Student: The target is the UBX domain of the Dictyostelium discoideum AN1-type zinc finger and UBX domain-containing protein DDB_G0268260.

Target sequence: SSEEIGEIGIIQTNGARIQYDFMATDTLRSVQKFINSNRTDGTCSYALCTQPTGNPFTLNQLNLSIRQLGLLPVSTLYM

Starting minibinder: SLAEEFEEDLRDEIGRFAYILRIRVERILELAREAARAGGEERRRILEEIFREIDYLEEQRRLFIQNLRAIVAEYAALAQ

Co-folded model of the target and the binder:
Amino acid sequence: SSEEIGEIGIIQTNGARIQYDFMATDTLRSVQKFINSNRTDGTCSYALCTQPTGNPFTLNQLNLSIRQLGLLPVSTLYM
Amino acid sequence: SLAEEFEEDLRDEIGRFAYILRIRVERILELAREAARAGGEERRRILEEIFREIDYLEEQRRLFIQNLRAIVAEYAALAQ
């Protein structure tokens, strides 16, 4: 029960933070859709990283789930 | 089709929120049972945690409604 929800926070390019819950089976594409609908930092293209200075997720990872990407139970992503 | 994608988007968003809500309410109920067994400072700490869970749910509810509005707005724009 405790590993079925991912609390995903996103630090936007302007430093503002948004957060939403995702099911462990939701994909990174679902997270991207949430960002696109809720971002407050403009409309410029972006990539997502698990670290402020890390390598971004690739396009072929968009179909991987929150569980597969190791983002359970809580993660912060950076735009 | 456009209409099929619209229905799928709504179903997905609603399904996610319903699932998340059930899990978080179960956490609150578990905390409530723990608080009933505790006393003094430990009970106060647990009650504070319950309030934090409720505040978190309120923000998640707000975003859920915003996401529903966005799905409907997208469909309305594309279907014109």
């Amino acid at each position: 029960s405790s590993e079925e929800i991912g609390e995903i926070g996103i630090i936007q390019t302007n430093g503002a933070r948004i957060q939403y819950d995702f099911m462990a089976t939701d994909t990174l594409r679902s997270v991207q859709k949430f960002i696109n609908s809720n971002r407050t930092d403009g409309t410029c293209s972006y990539a997502l990283c698990t670290q402020p200075t890390g390598n971004p997720f690739t396009l072929n990872q968009l179909n991987l789930s929150i569980r597969q990407l190791g983002l359970l139970p809580v993660s912060t992503l950076y735009m | 089709s456009l209409a099929e994608e619209f229905e799928e988007d709504l179903r997905d968003e609603i399904g996610r929120f319903a699932y998340i809500l059930r899990i978080r309410v179960e956490r609150i109920l578990e905390l409530a049972r723990e608080a009933a067994r505790a006393g003094g400072e430990e009970r106060r700490r647990i009650l504070e945690e319950i309030f934090r869970e409720i505040d978190y749910l309120e923000e998640q509810r707000r975003l859920f409604i915003q996401n529903l509005r966005a799905i409907v707005a997208e469909y309305a724009a594309l279907a014109q």

Tutor: All structures and binding effects here are computed, and would need experiments to confirm them.

Student: The first round changes binder arginine 16 to glutamine, isoleucine 20 to glutamine and glutamine 60 to tryptophan. Would dropping this variant mean missing a better binder?

Tutor: No, predicted binding falls sharply. Originally, Arg16 forms a salt bridge with target Asp26 and rests against Phe22 and Met23, Ile20 meets target Ile5 and Asp21, and Gln60 hydrogen-bonds to the backbone of Asp21. The variant has no reliable bound position, and no single replacement can be blamed. The starting design remains the template, the best so far.

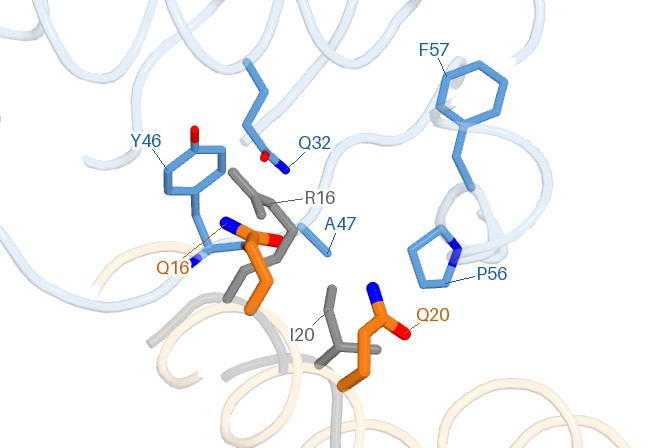
Arginine 16 to glutamine and isoleucine 20 to glutamine, with the old binder overlaid on the new pose, old side chains gray, new ones orange, and target Gln32, Tyr46, Ala47, Pro56 and Phe57 blue. Each close-up shows one of several predicted models, with close polar atoms joined by dashes; only those that persist from model to model count as bonds in the text.

Student: Is binding diminished by arginine 24 to asparagine?

Tutor: Yes, it is predicted to be greatly diminished. Arg24, on the binder's first helix, pairs with target Glu7 and Asp21. Short, neutral asparagine probably cannot span these two acids, and the variant finds no convincing placement.

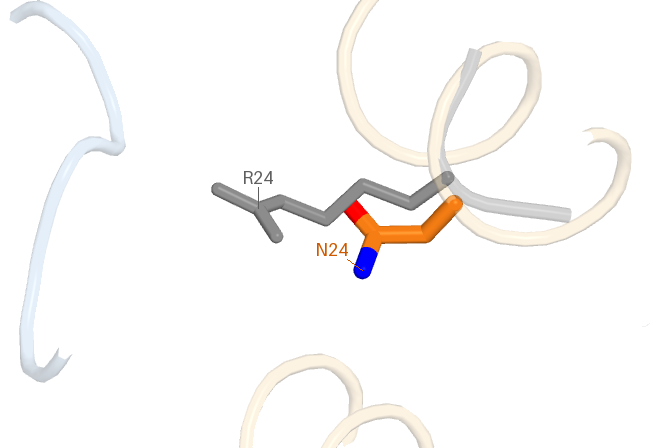
Arginine 24 to asparagine, with the old binder overlaid on the new pose.

Student: Compared with the template, does aspartate 9 to glutamate improve binding?

Tutor: No, modelled binding probably declines, so Asp9 stays. Either acid forms a salt bridge from the first helix to target Lys33, and a few contacts appear elsewhere, so the contacts do not explain a decline.

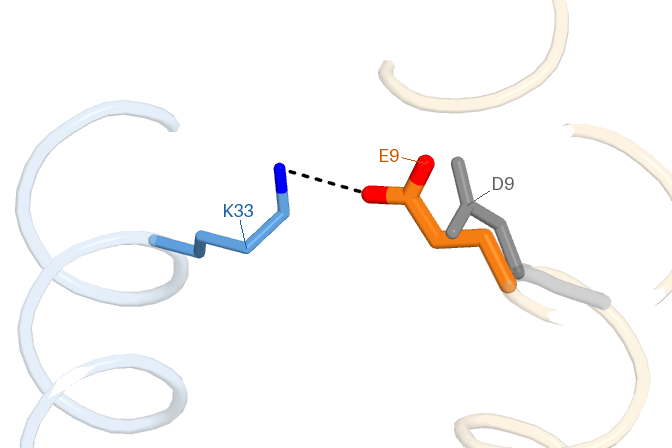
Aspartate 9 to glutamate, beside target Lys33.

Student: Would I miss a better binder by dropping tyrosine 56 to asparagine?

Tutor: No, binding is expected to be far weaker. Tyr56, on the second helix, hydrogen-bonds to target Gln19 and Asp21. Asparagine, perhaps too short, makes no lasting contact, and binder Arg16 also loses its packing against target Phe22 and Met23.

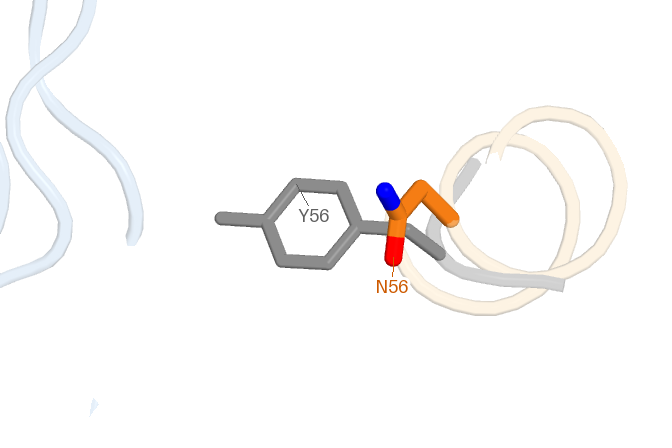
Tyrosine 56 to asparagine, with the old binder overlaid on the new pose.

Student: Does arginine 61 to glutamine diminish binding?

Tutor: No, predicted binding is slightly enhanced, and Gln61 joins the template. Neither side chain at this second-helix position steadily touches the target, so the contacts offer no reason.

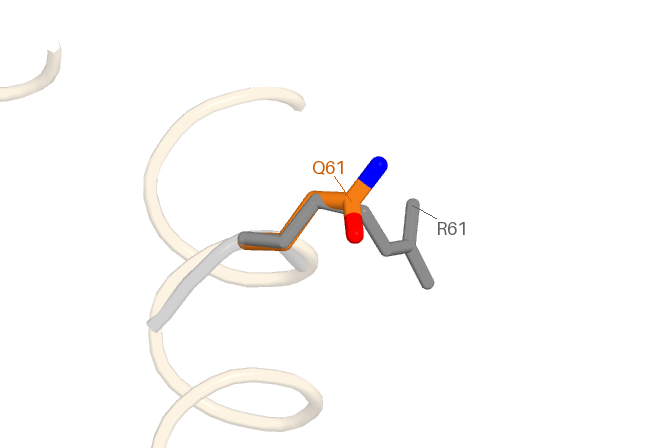
Arginine 61 to glutamine, with no target residue close enough to show.

Student: Do arginine 16 to histidine, isoleucine 20 to methionine and glutamine 66 to histidine together improve on the template?

Tutor: No, computed binding declines steeply, with no dependable bound arrangement. The template has Arg16 paired with target Asp26, Ile20 against target Ile5, and Gln66 hydrogen-bonded to target Asn38. Mostly neutral histidine is probably a poor substitute in a salt bridge, but the three effects cannot be separated.

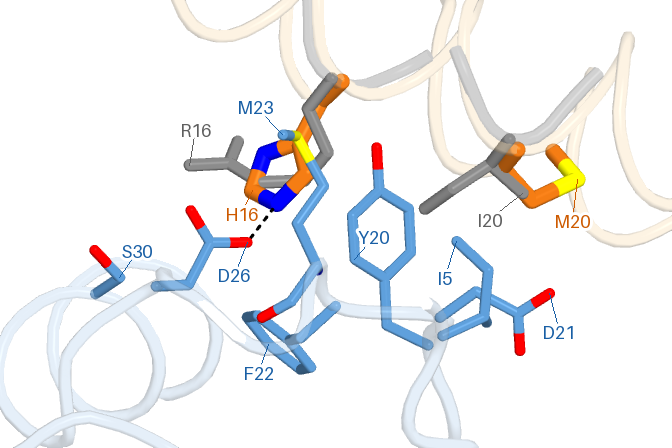
Arginine 16 to histidine and isoleucine 20 to methionine, near target Ile5, Asp21, Phe22, Met23 and Asp26.

Student: If I set aside alanine 70 to serine, am I missing a better binder?

Tutor: No, it is predicted to bind about the same, so Ala70 stays. Both small side chains only graze target Ser37 from the second helix, and the added hydroxyl gains no hydrogen bond to the target.

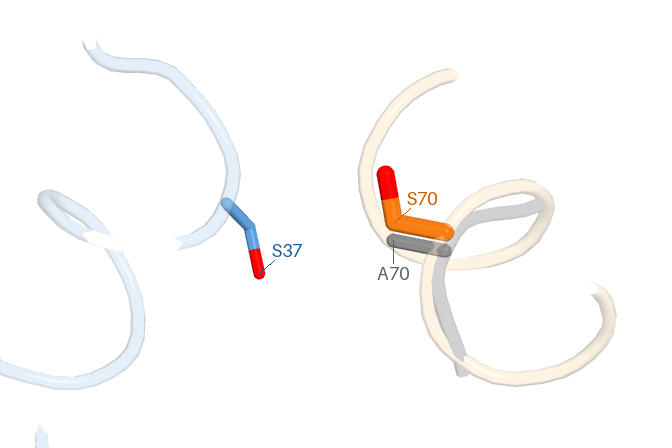
Alanine 70 to serine, beside target Ser37.

Student: Is binding diminished with glutamine 66 to glutamate?

Tutor: Yes, modelled binding is diminished. The hydrogen bond from the second helix to target Asn38 disappears, as does binder Leu63's contact with target Phe34. Glutamine can both donate and accept hydrogen bonds, whereas charged glutamate only accepts, which may explain the loss.

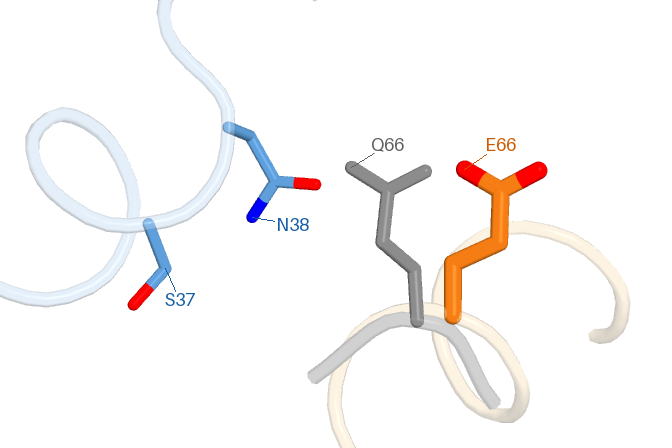
Glutamine 66 to glutamate, near target Ser37 and Asn38.

Student: Does changing binder glutamate 7 to arginine, glutamate 26 to arginine and leucine 63 to phenylalanine improve binding?

Tutor: Yes, predicted binding improves, and all three enter the template. Leu63, on the second helix, touches target Tyr20 and Phe34, while the broader phenylalanine also reaches Ile18 and Asn38. Neither Glu7 nor Glu26 on the first helix makes steady contact, nor do the arginines, though positive charge may suit this acidic site. Binder Arg27 also gains a salt bridge to target Glu7. Fuller packing is a plausible cause, but no replacement is isolated.

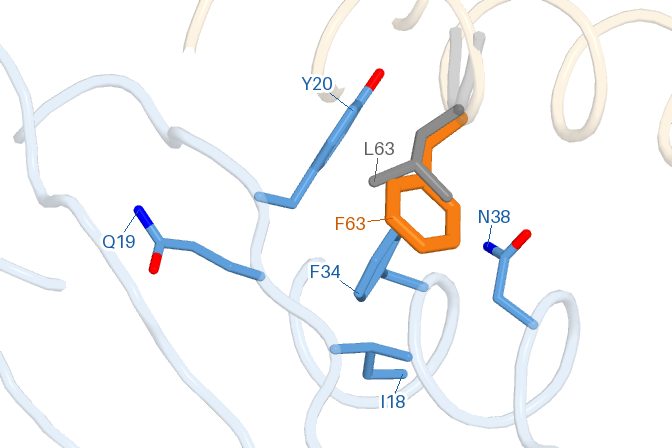
Leucine 63 to phenylalanine, among target Ile18, Gln19, Tyr20, Phe34 and Asn38.

Student: Would leaving out glutamine 60 to valine cost me a better binder?

Tutor: No, leave it out, as computed binding declines. Valine still lies against target Tyr20 and Asp21, but its side chain cannot hydrogen-bond to the backbone of Asp21. That link from the second helix to the target's strand seems to matter beyond packing alone.

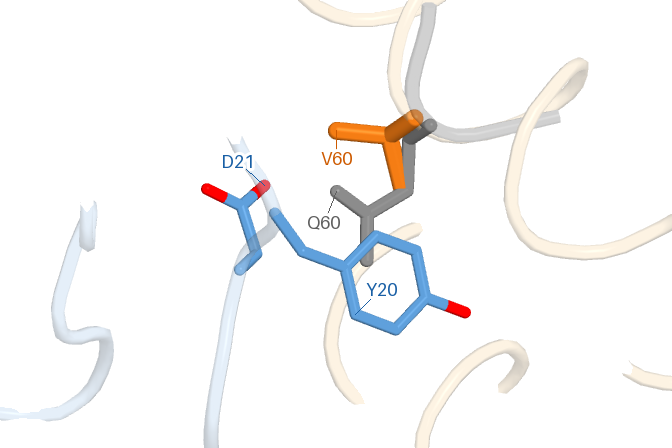
Glutamine 60 to valine, beside target Tyr20 and Asp21.

Student: Is binding diminished by phenylalanine 63 to tyrosine?

Tutor: No, it is predicted to be about the same, and the template keeps Phe63. Both rings contact target Ile18, Tyr20, Phe34 and Asn38, so the hydroxyl appears to be tolerated.

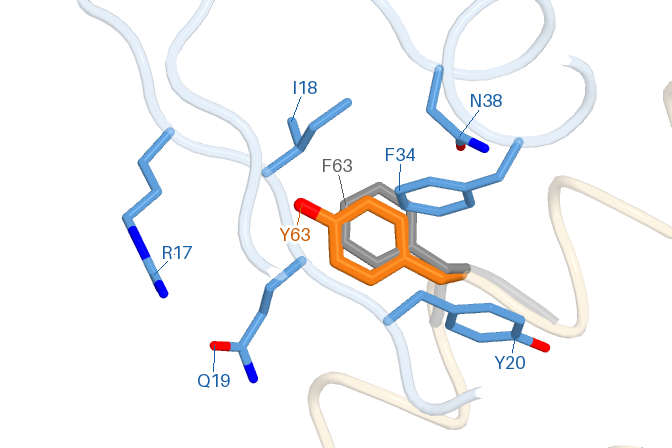
Phenylalanine 63 to tyrosine, among target Arg17, Ile18, Gln19, Tyr20, Phe34 and Asn38.

Student: Against the template, does tyrosine 56 to histidine improve binding?

Tutor: Yes, modelled binding improves, and His56 is carried forward. In this template Tyr56 only leans on target Gln19, whereas histidine sits against target Glu7 and Asp21 and hydrogen-bonds to Asp21. Its compact ring may place a donor better than tyrosine while offering reach and packing that asparagine lacks.

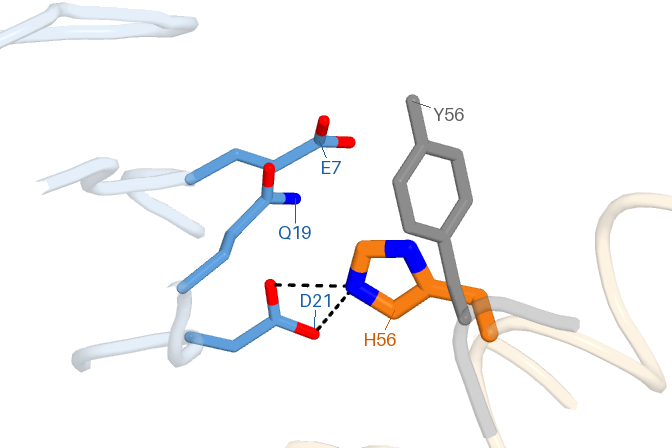
Tyrosine 56 to histidine, near target Glu7, Gln19 and Asp21.

Student: Would discarding arginine 24 to histidine mean missing a better binder?

Tutor: No, expected binding is far weaker. Histidine touches target Ile5 and hydrogen-bonds to Asp21, but gives up the salt bridges to Glu7 and Asp21. Binder Arg27 pairs with target Glu7 instead, apparently without making up the loss.

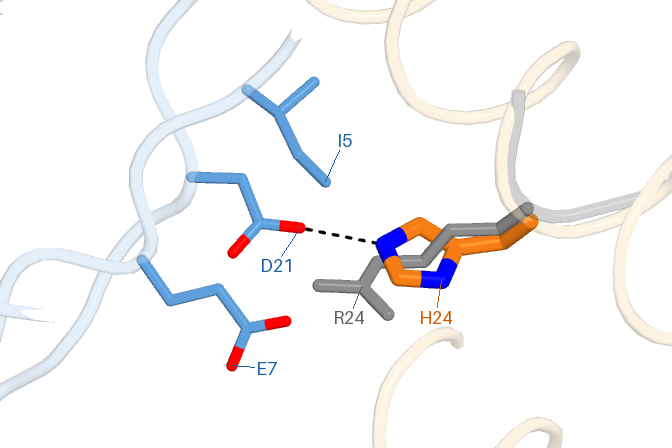
Arginine 24 to histidine, near target Ile5, Glu7 and Asp21.

Student: Does arginine 24 to lysine diminish binding?

Tutor: Yes, predicted binding is greatly diminished, so Arg24 stays. Lysine keeps the salt bridges to target Glu7 and Asp21, so the pairings alone do not explain it. With asparagine and histidine also faring badly, I infer that the site favors arginine's flat, charged guanidinium group, which donates hydrogen bonds in several directions.

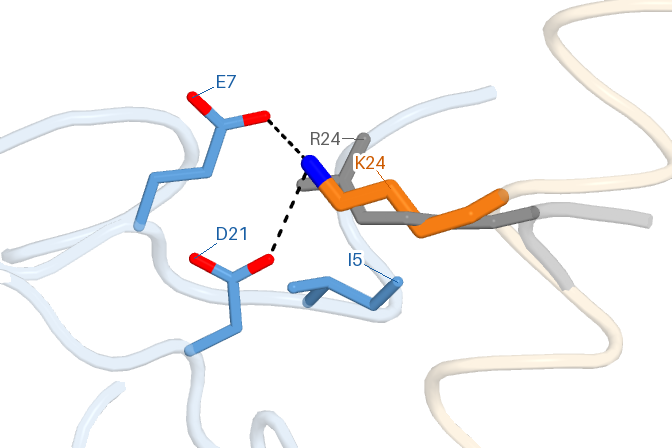
Arginine 24 to lysine, near target Ile5, Glu7 and Asp21.

Student: On the template carrying His56, does phenylalanine 63 to tyrosine improve binding?

Tutor: Yes, computed binding improves slightly, and Tyr63 is kept. Both rings again meet target Ile18, Tyr20, Phe34 and Asn38, leaving the gain unexplained. Since the same replacement is neutral alongside Tyr56, any advantage is small and may depend on context.

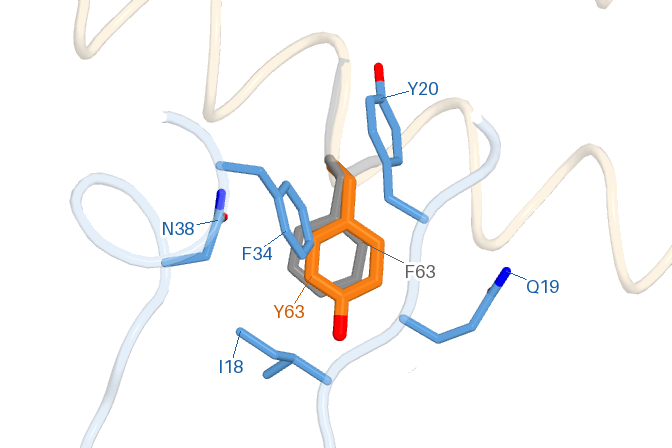
Phenylalanine 63 to tyrosine, among target Ile18, Gln19, Tyr20, Phe34 and Asn38.

Student: Which design is best overall?

Tutor: The current template, which is predicted to bind far better than the start. It carries glutamate 7 to arginine, glutamate 26 to arginine, tyrosine 56 to histidine, arginine 61 to glutamine and leucine 63 to tyrosine.

Final sequence: SLAEEFREDLRDEIGRFAYILRIRVRRILELAREAARAGGEERRRILEEIFREIDHLEEQQRYFIQNLRAIVAEYAALAQ

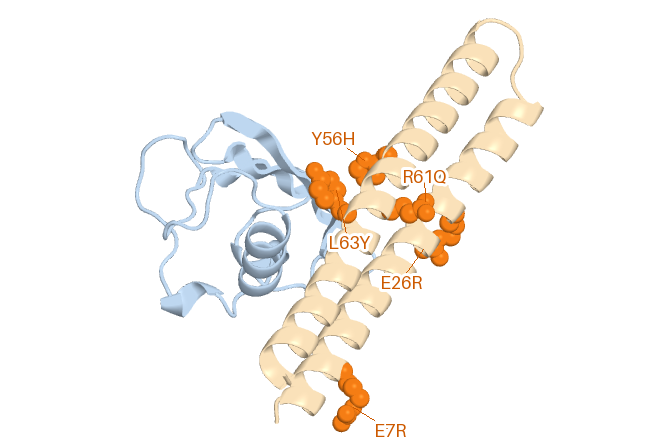
The final complex, with the target pale blue, the binder pale orange and the side chains that differ from the start as orange spheres.

Student: What does this target want from a binder?

Tutor: The predictions favor hydrogen-bonding side chains around target Asp21: arginine at binder position 24, also bridging to target Glu7, histidine at 56, and glutamine at 60 to reach the strand's backbone. They favor glutamine at 66 for target Asn38, and probably aspartate at 9 for target Lys33. An aromatic ring at 63 appears to suit the patch around target Tyr20 and Phe34, though its gain over leucine comes alongside two added arginines. Binder Arg16 and Ile20, facing target Asp26 and Ile5, look worth keeping, again on evidence from combined replacements only.

The predictions argue against asparagine at 56, valine at 60, glutamate at 66, and exchanging Arg24 for asparagine, histidine or even the equally charged lysine.